Designing a minibinder for a NIPSNAP protein

How can a small helical protein grip a surface that mixes charged side chains, greasy patches and exposed backbone? Polar groups give up water when covered and need partners in return, while nonpolar ones need a close fit. Our target, a NIPSNAP protein from Pseudomonadota, poses both problems.

Target sequence: MSNSLWIHYARPRPHWYRLSETERREKQARWDQLAKQAIQAGAARIGVYHIRGQHDFQTVELWHFPDAEAAFAHWANLTAAAYNEWFAFSNNIGLPLENSAYEHAGS

Starting binder, with 71 residues and two helices: DEETLRDLKRDLKQLQKNLDQQLKLARKYISGENKKSFIRLLEKYGKNDIRDLKALIKKFEKKEKKKKKKQ

Every structure and outcome here reflects a computational model's picture of the interface, and none comes from an experiment. Each candidate is made from the best design so far, the parent, and compared with it.

Binder Asp11 forms a salt bridge with target Arg13, and binder Leu56 rests against target Glu85. What follows from p.Asp11Leu/p.Leu56Tyr? Predicted affinity falls steeply, and the parent stays. The binder cannot be placed reliably, so we have no contacts to read. Lost charge pairing, added bulk or both could be responsible.

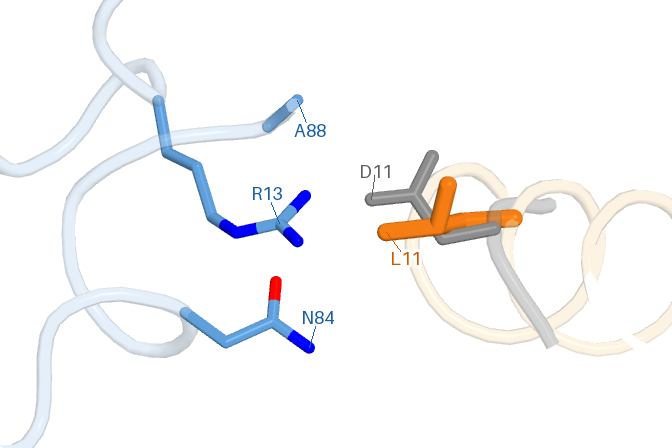
The p.Asp11Leu edit overlaid on the parent's pose, with the old side chain gray, the new one orange, and target Arg13, Asn84 and Ala88 blue. The close-ups each come from a single predicted structure, whose polar contacts are dashed; the text counts only contacts that most of the models share.

What about p.Gln22Ile, at a glutamine that only grazes target Asn91? Predicted binding is essentially unchanged, and the edit is dropped. Isoleucine finds no lasting partner, suggesting that the original contact contributes little.

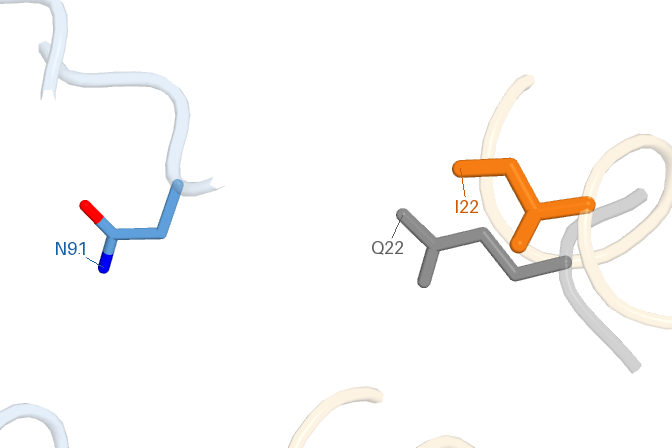
The p.Gln22Ile edit beside target Asn91.

Binder Tyr45 lies against target Phe72 and Ala76. How does p.Asp11Thr/p.Tyr45Glu fare, replacing that ring and the aspartate paired with target Arg13? It is predicted to bind far worse and is set aside. The binder adopts another pose, with its Thr11 hydrogen-bonding to the backbone of target Ala101 and touching target Tyr102, while its Glu45 has no stable contact. Perhaps the replaced residues help position the helices.

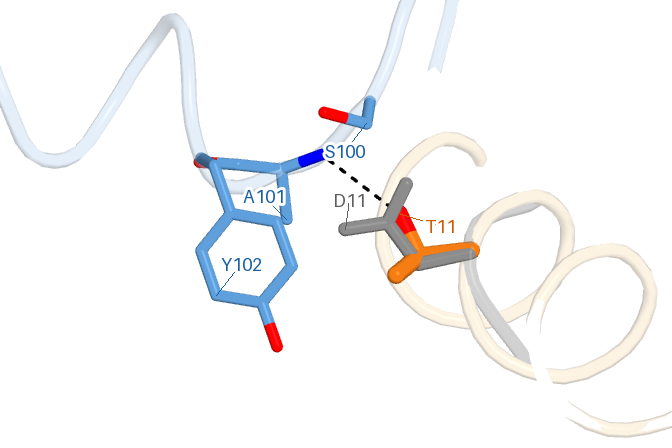
The p.Asp11Thr edit, with the binders superimposed, near target Ser100, Ala101 and Tyr102.

Binder Tyr29 shares a backbone hydrogen bond with target Ala101. What if we change it and the ring on target Phe72, with p.Tyr29Trp/p.Tyr45Gly? Predicted affinity holds level, so the parent remains. Neither new residue keeps a steady contact, though binder Glu3 gains a salt bridge to target Arg18. Either the lost contacts matter little or that bridge compensates.

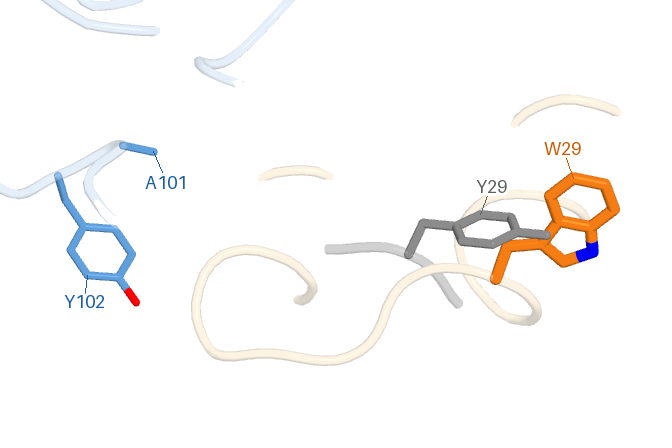
The p.Tyr29Trp edit with target Ala101 and Tyr102.

In the parent, Glu3 touches target Pro14 and Leu56 touches target Glu85. What do you expect of p.Glu3Ile/p.Leu56Tyr? The pair is predicted to weaken binding greatly and is discarded. No trustworthy pose emerges. Suspicion falls on binder Tyr56, now present in two large losses, though neither isolates it.

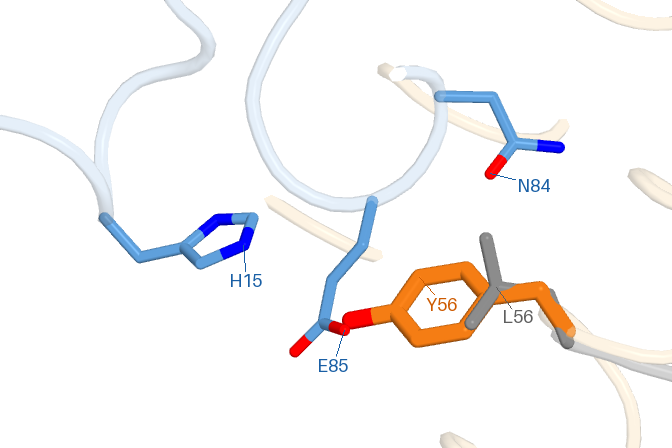
The p.Leu56Tyr edit near target His15, Asn84 and Glu85.

And p.Tyr29Phe/p.Leu42Phe, where the tyrosine's backbone bonds to target Ala101 and the leucine meets target Phe72? The predicted effect is neutral, and neither edit is kept. Binder Phe42 still meets that ring, binder Phe29 loses steady contact, and the bridge to target Arg18 appears again. A larger side chain at binder position 42 seems tolerated.

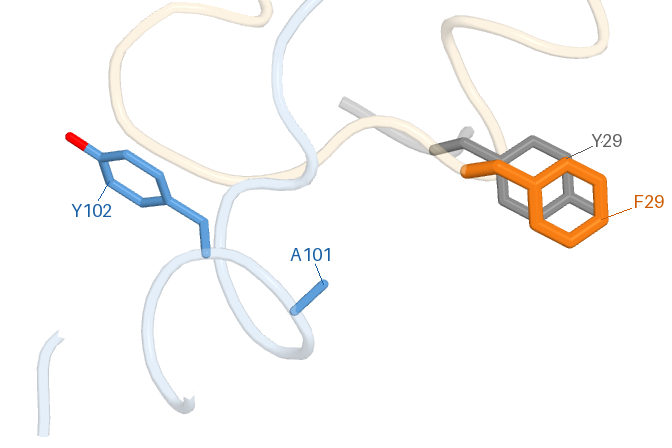
The p.Tyr29Phe edit beside target Ala101 and Tyr102.

Binder Leu53 just brushes target Asn84. Does p.Leu53Met matter? It is predicted to bind about as well as the parent, which we retain. Methionine only skims target Arg13 and Asn84, probably burying too little surface to count.

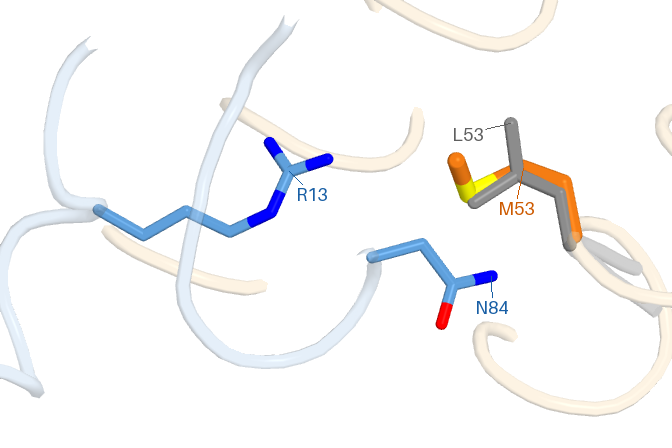
The p.Leu53Met edit with target Arg13 and Asn84.

Binder Leu41 sits against target Ala68, Glu69 and Phe72. What does p.Leu41Met do? Predicted affinity rises, making this the new parent. Methionine touches the same three residues, and binder Glu3 gains its bridge to target Arg18. A flexible chain may fit more comfortably in this setting, but the local contacts do not explain the gain.

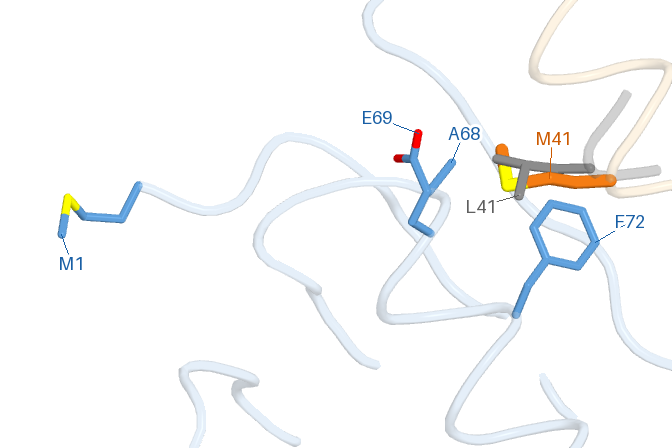
The p.Leu41Met edit among target Met1, Ala68, Glu69 and Phe72.

Binder Gln22 now hydrogen-bonds to target Asn92, while Ile30, in the binder's loop, leans on target Leu95. Where does p.Gln22Tyr/p.Ile30Ser take us? The predicted effect is negative, and we keep the parent. The tyrosine hardly reaches target Ile93, the serine has no regular partner, and binder Phe38 leaves target Ala68. Losing both a hydrogen bond and nonpolar packing plausibly accounts for it.

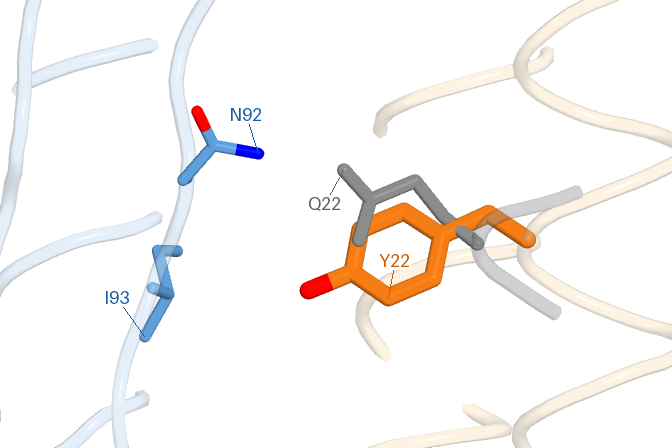
The p.Gln22Tyr edit near target Asn92 and Ile93.

Binder Thr4 touches target Arg13 and His15, bonding to the latter's backbone, and binder Leu8 also touches that arginine. How about p.Thr4Val/p.Leu8Tyr? This candidate is predicted to bind better, and both edits go forward. Valine keeps only the packing on target His15. Tyrosine lies against target Arg13 and Glu85, hydrogen-bonding to target His15 and the Glu85 backbone. Contacts also form with target Ala88 and Phe89, although binder Met41 leaves target Ala68 and binder Phe60 leaves target His15. A ring with a polar tip may suit this mixed surface, but the edits share the credit.

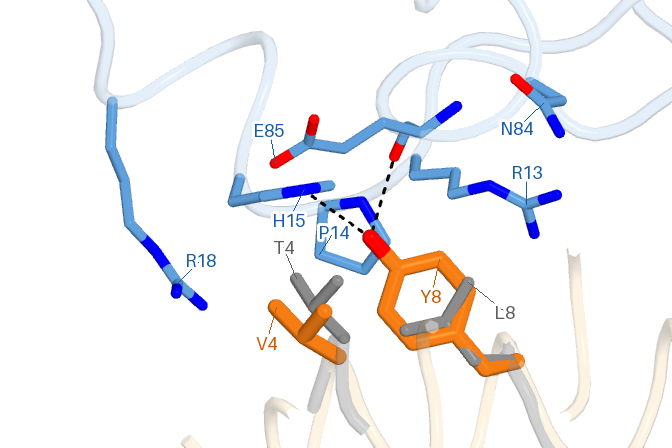
The p.Thr4Val/p.Leu8Tyr edits with target Arg13, Pro14, His15, Arg18, Asn84 and Glu85.

Binder Tyr45 still covers target Phe72 and Ala76, and binder Asp52 lightly touches target Thr79 and Asn84. What comes of p.Tyr45His/p.Asp52Glu? Predicted affinity scarcely moves, and the parent stands. Histidine retains target Phe72 and glutamate grazes target Asn84, so both positions look permissive.

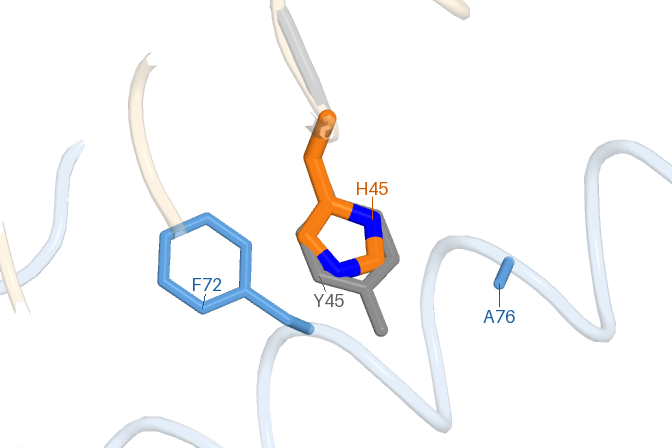
The p.Tyr45His edit beside target Phe72 and Ala76.

Binder Tyr8 hydrogen-bonds to target His15 and Glu85. What happens when p.Tyr8Phe removes its hydroxyl? The edit is predicted to weaken binding, so tyrosine stays. The ring still meets target Arg13 and Glu85, but both hydrogen bonds vanish. Elsewhere, some packing on target Ala88 and Phe89 gives way to contacts with target Ala68 and Thr79. This single change argues that the hydroxyl itself matters.

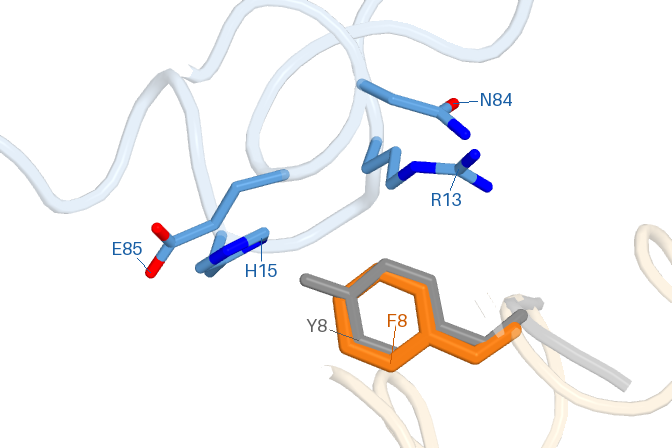
The p.Tyr8Phe edit among target Arg13, His15, Asn84 and Glu85.

In this parent, Gln22 bonds to the backbone of target Asn91, and Met41 touches target Glu69 and Phe72. Which way does p.Gln22His/p.Met41Leu go? Predicted affinity falls, and the pair is dropped. Histidine bonds to target Asn92 and leucine keeps methionine's partners, but packing on target Ala88 and Phe89 is lost. The binder may sit less snugly along that strand, through either edit.

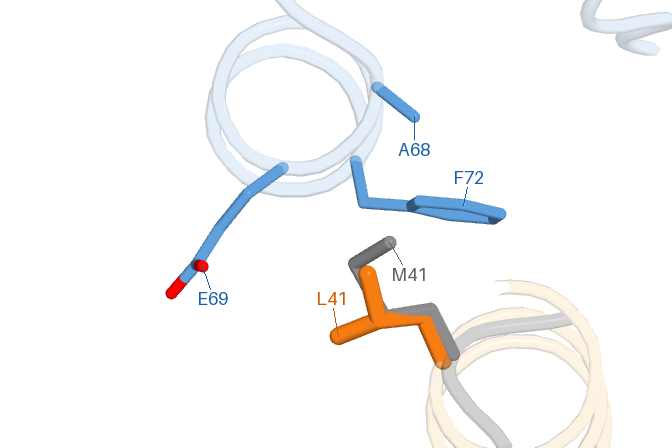
The p.Met41Leu edit with target Ala68, Glu69 and Phe72.

Binder Asp11 pairs with target Arg13 and touches target Ala88. What of p.Asp11Asn/p.Met41Leu, which also replaces the methionine on target Glu69 and Phe72? The predicted effect is positive, and both edits enter the parent. Asparagine hydrogen-bonds to target Arg13 and the backbone of target Phe89, while resting against the arginine and target Ala88. Leucine regains target Ala68. Binder Gln14 and Asn18 gain hydrogen bonds to target Asp56 and Ser90, respectively. An amide can donate a hydrogen bond where a carboxylate cannot, a plausible advantage beside a strand, although asparagine is not tested alone.

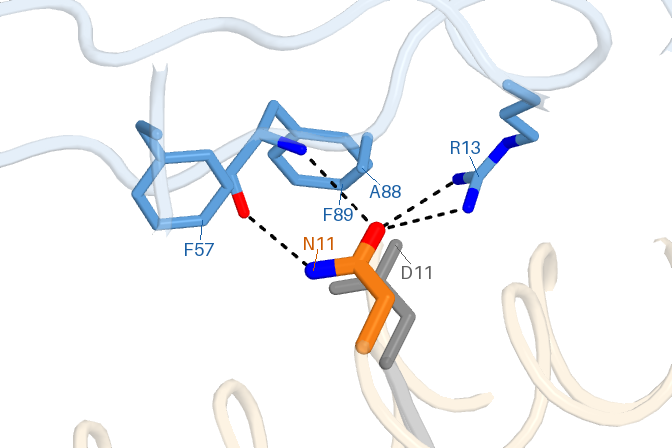
The p.Asp11Asn edit among target Arg13, Phe57, Ala88 and Phe89.

Binder Asp7 forms salt bridges with target Arg11 and Arg13 and touches target Pro14. How does the same substitution, p.Asp7Asn, fare here? It is predicted to bind worse, so aspartate remains. Asparagine keeps the packing and hydrogen-bonds to target Arg13, but both bridges are gone. Beside two arginines, the charge itself appears valuable.

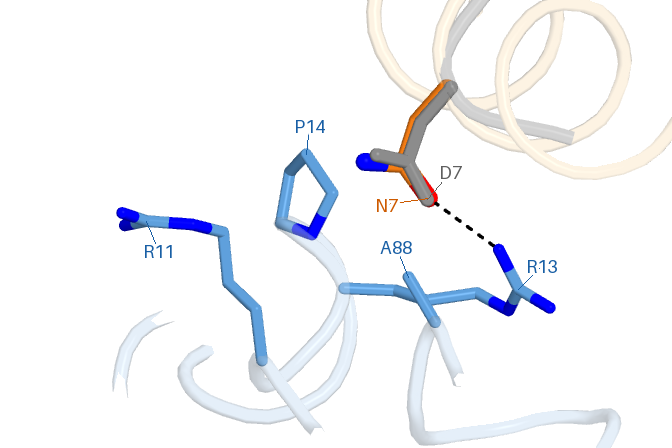
The p.Asp7Asn edit near target Arg11, Arg13, Pro14 and Ala88.

Binder Asn11 links target Arg13, Ala88 and Phe89, while binder Leu56 rests on target Asn84 and Glu85. What is your guess for p.Asn11Thr/p.Leu56Tyr? Predicted affinity falls sharply, and neither edit survives. Threonine keeps only a bond to the arginine, tyrosine keeps leucine's partners, and binder Gln14 and Leu15 lose their contacts with target Asp56 and Phe89. Threonine may be too short to reach the strand, or tyrosine too bulky, and we cannot separate the two.

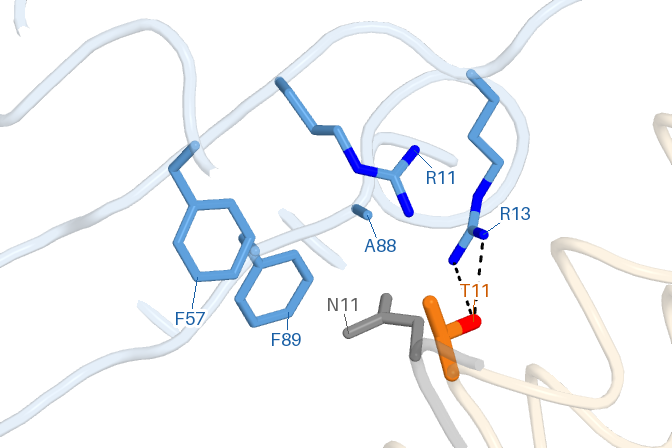
The p.Asn11Thr edit with target Arg11, Arg13, Phe57, Ala88 and Phe89.

Binder Ser31 hydrogen-bonds to the backbone of target Asn99, and binder Tyr45 touches target Phe72. What does p.Ser31Asp/p.Tyr45His bring? Predicted binding stays about the same, and the parent is retained. Aspartate makes no persistent contact, while histidine stays on the ring. These bonds between loops seem to add little.

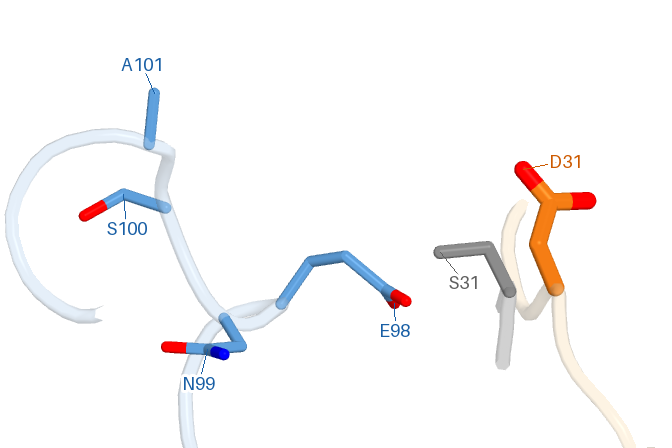
The p.Ser31Asp edit beside target Glu98, Asn99, Ser100 and Ala101.

The best design overall carries p.Thr4Val/p.Leu8Tyr/p.Asp11Asn, with position 41 back at leucine, and is predicted to bind far better than the start, with a confidently modelled interface.

Final sequence: DEEVLRDYKRNLKQLQKNLDQQLKLARKYISGENKKSFIRLLEKYGKNDIRDLKALIKKFEKKEKKKKKKQ

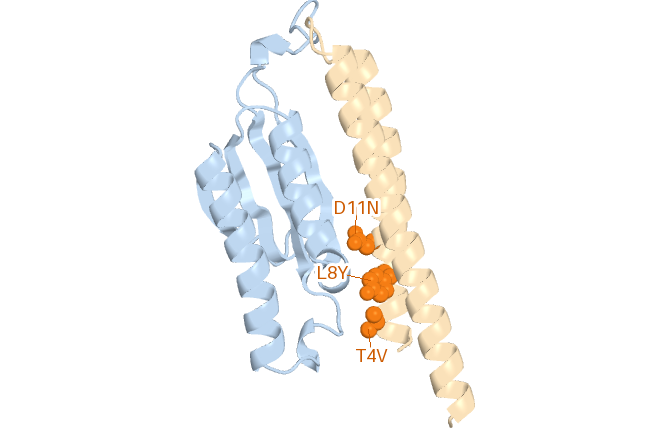
The whole final complex, with the target pale blue, the binder pale orange, and side chains that differ from the start as orange spheres.

So what does this target want? On the binder's first helix, the predictions favor carefully matched polar groups: a carboxylate at 7 for target Arg11 and Arg13, a tyrosine at 8 for target His15 and Glu85, and an amide at 11 joining target Arg13 to the Phe89 backbone. Valine suits binder position 4, though it, like the amide, is tested only in a pair. Binder Gln14, Asn18 and Gln22 extend the hydrogen bonding.

Elsewhere, the predictions favor nonpolar side chains at binder positions 30, 38 and 41, covering target Ala68, Phe72, Ile93 and Leu95, with leucine or methionine at 41 depending on context. Binder positions 29 and 45 accept several replacements. The predictions advise against neutralizing binder Asp7 or removing the hydroxyl of binder Tyr8 and, on the weaker evidence of paired edits, against leucine or threonine at binder position 11, serine at 30 and tyrosine at 56.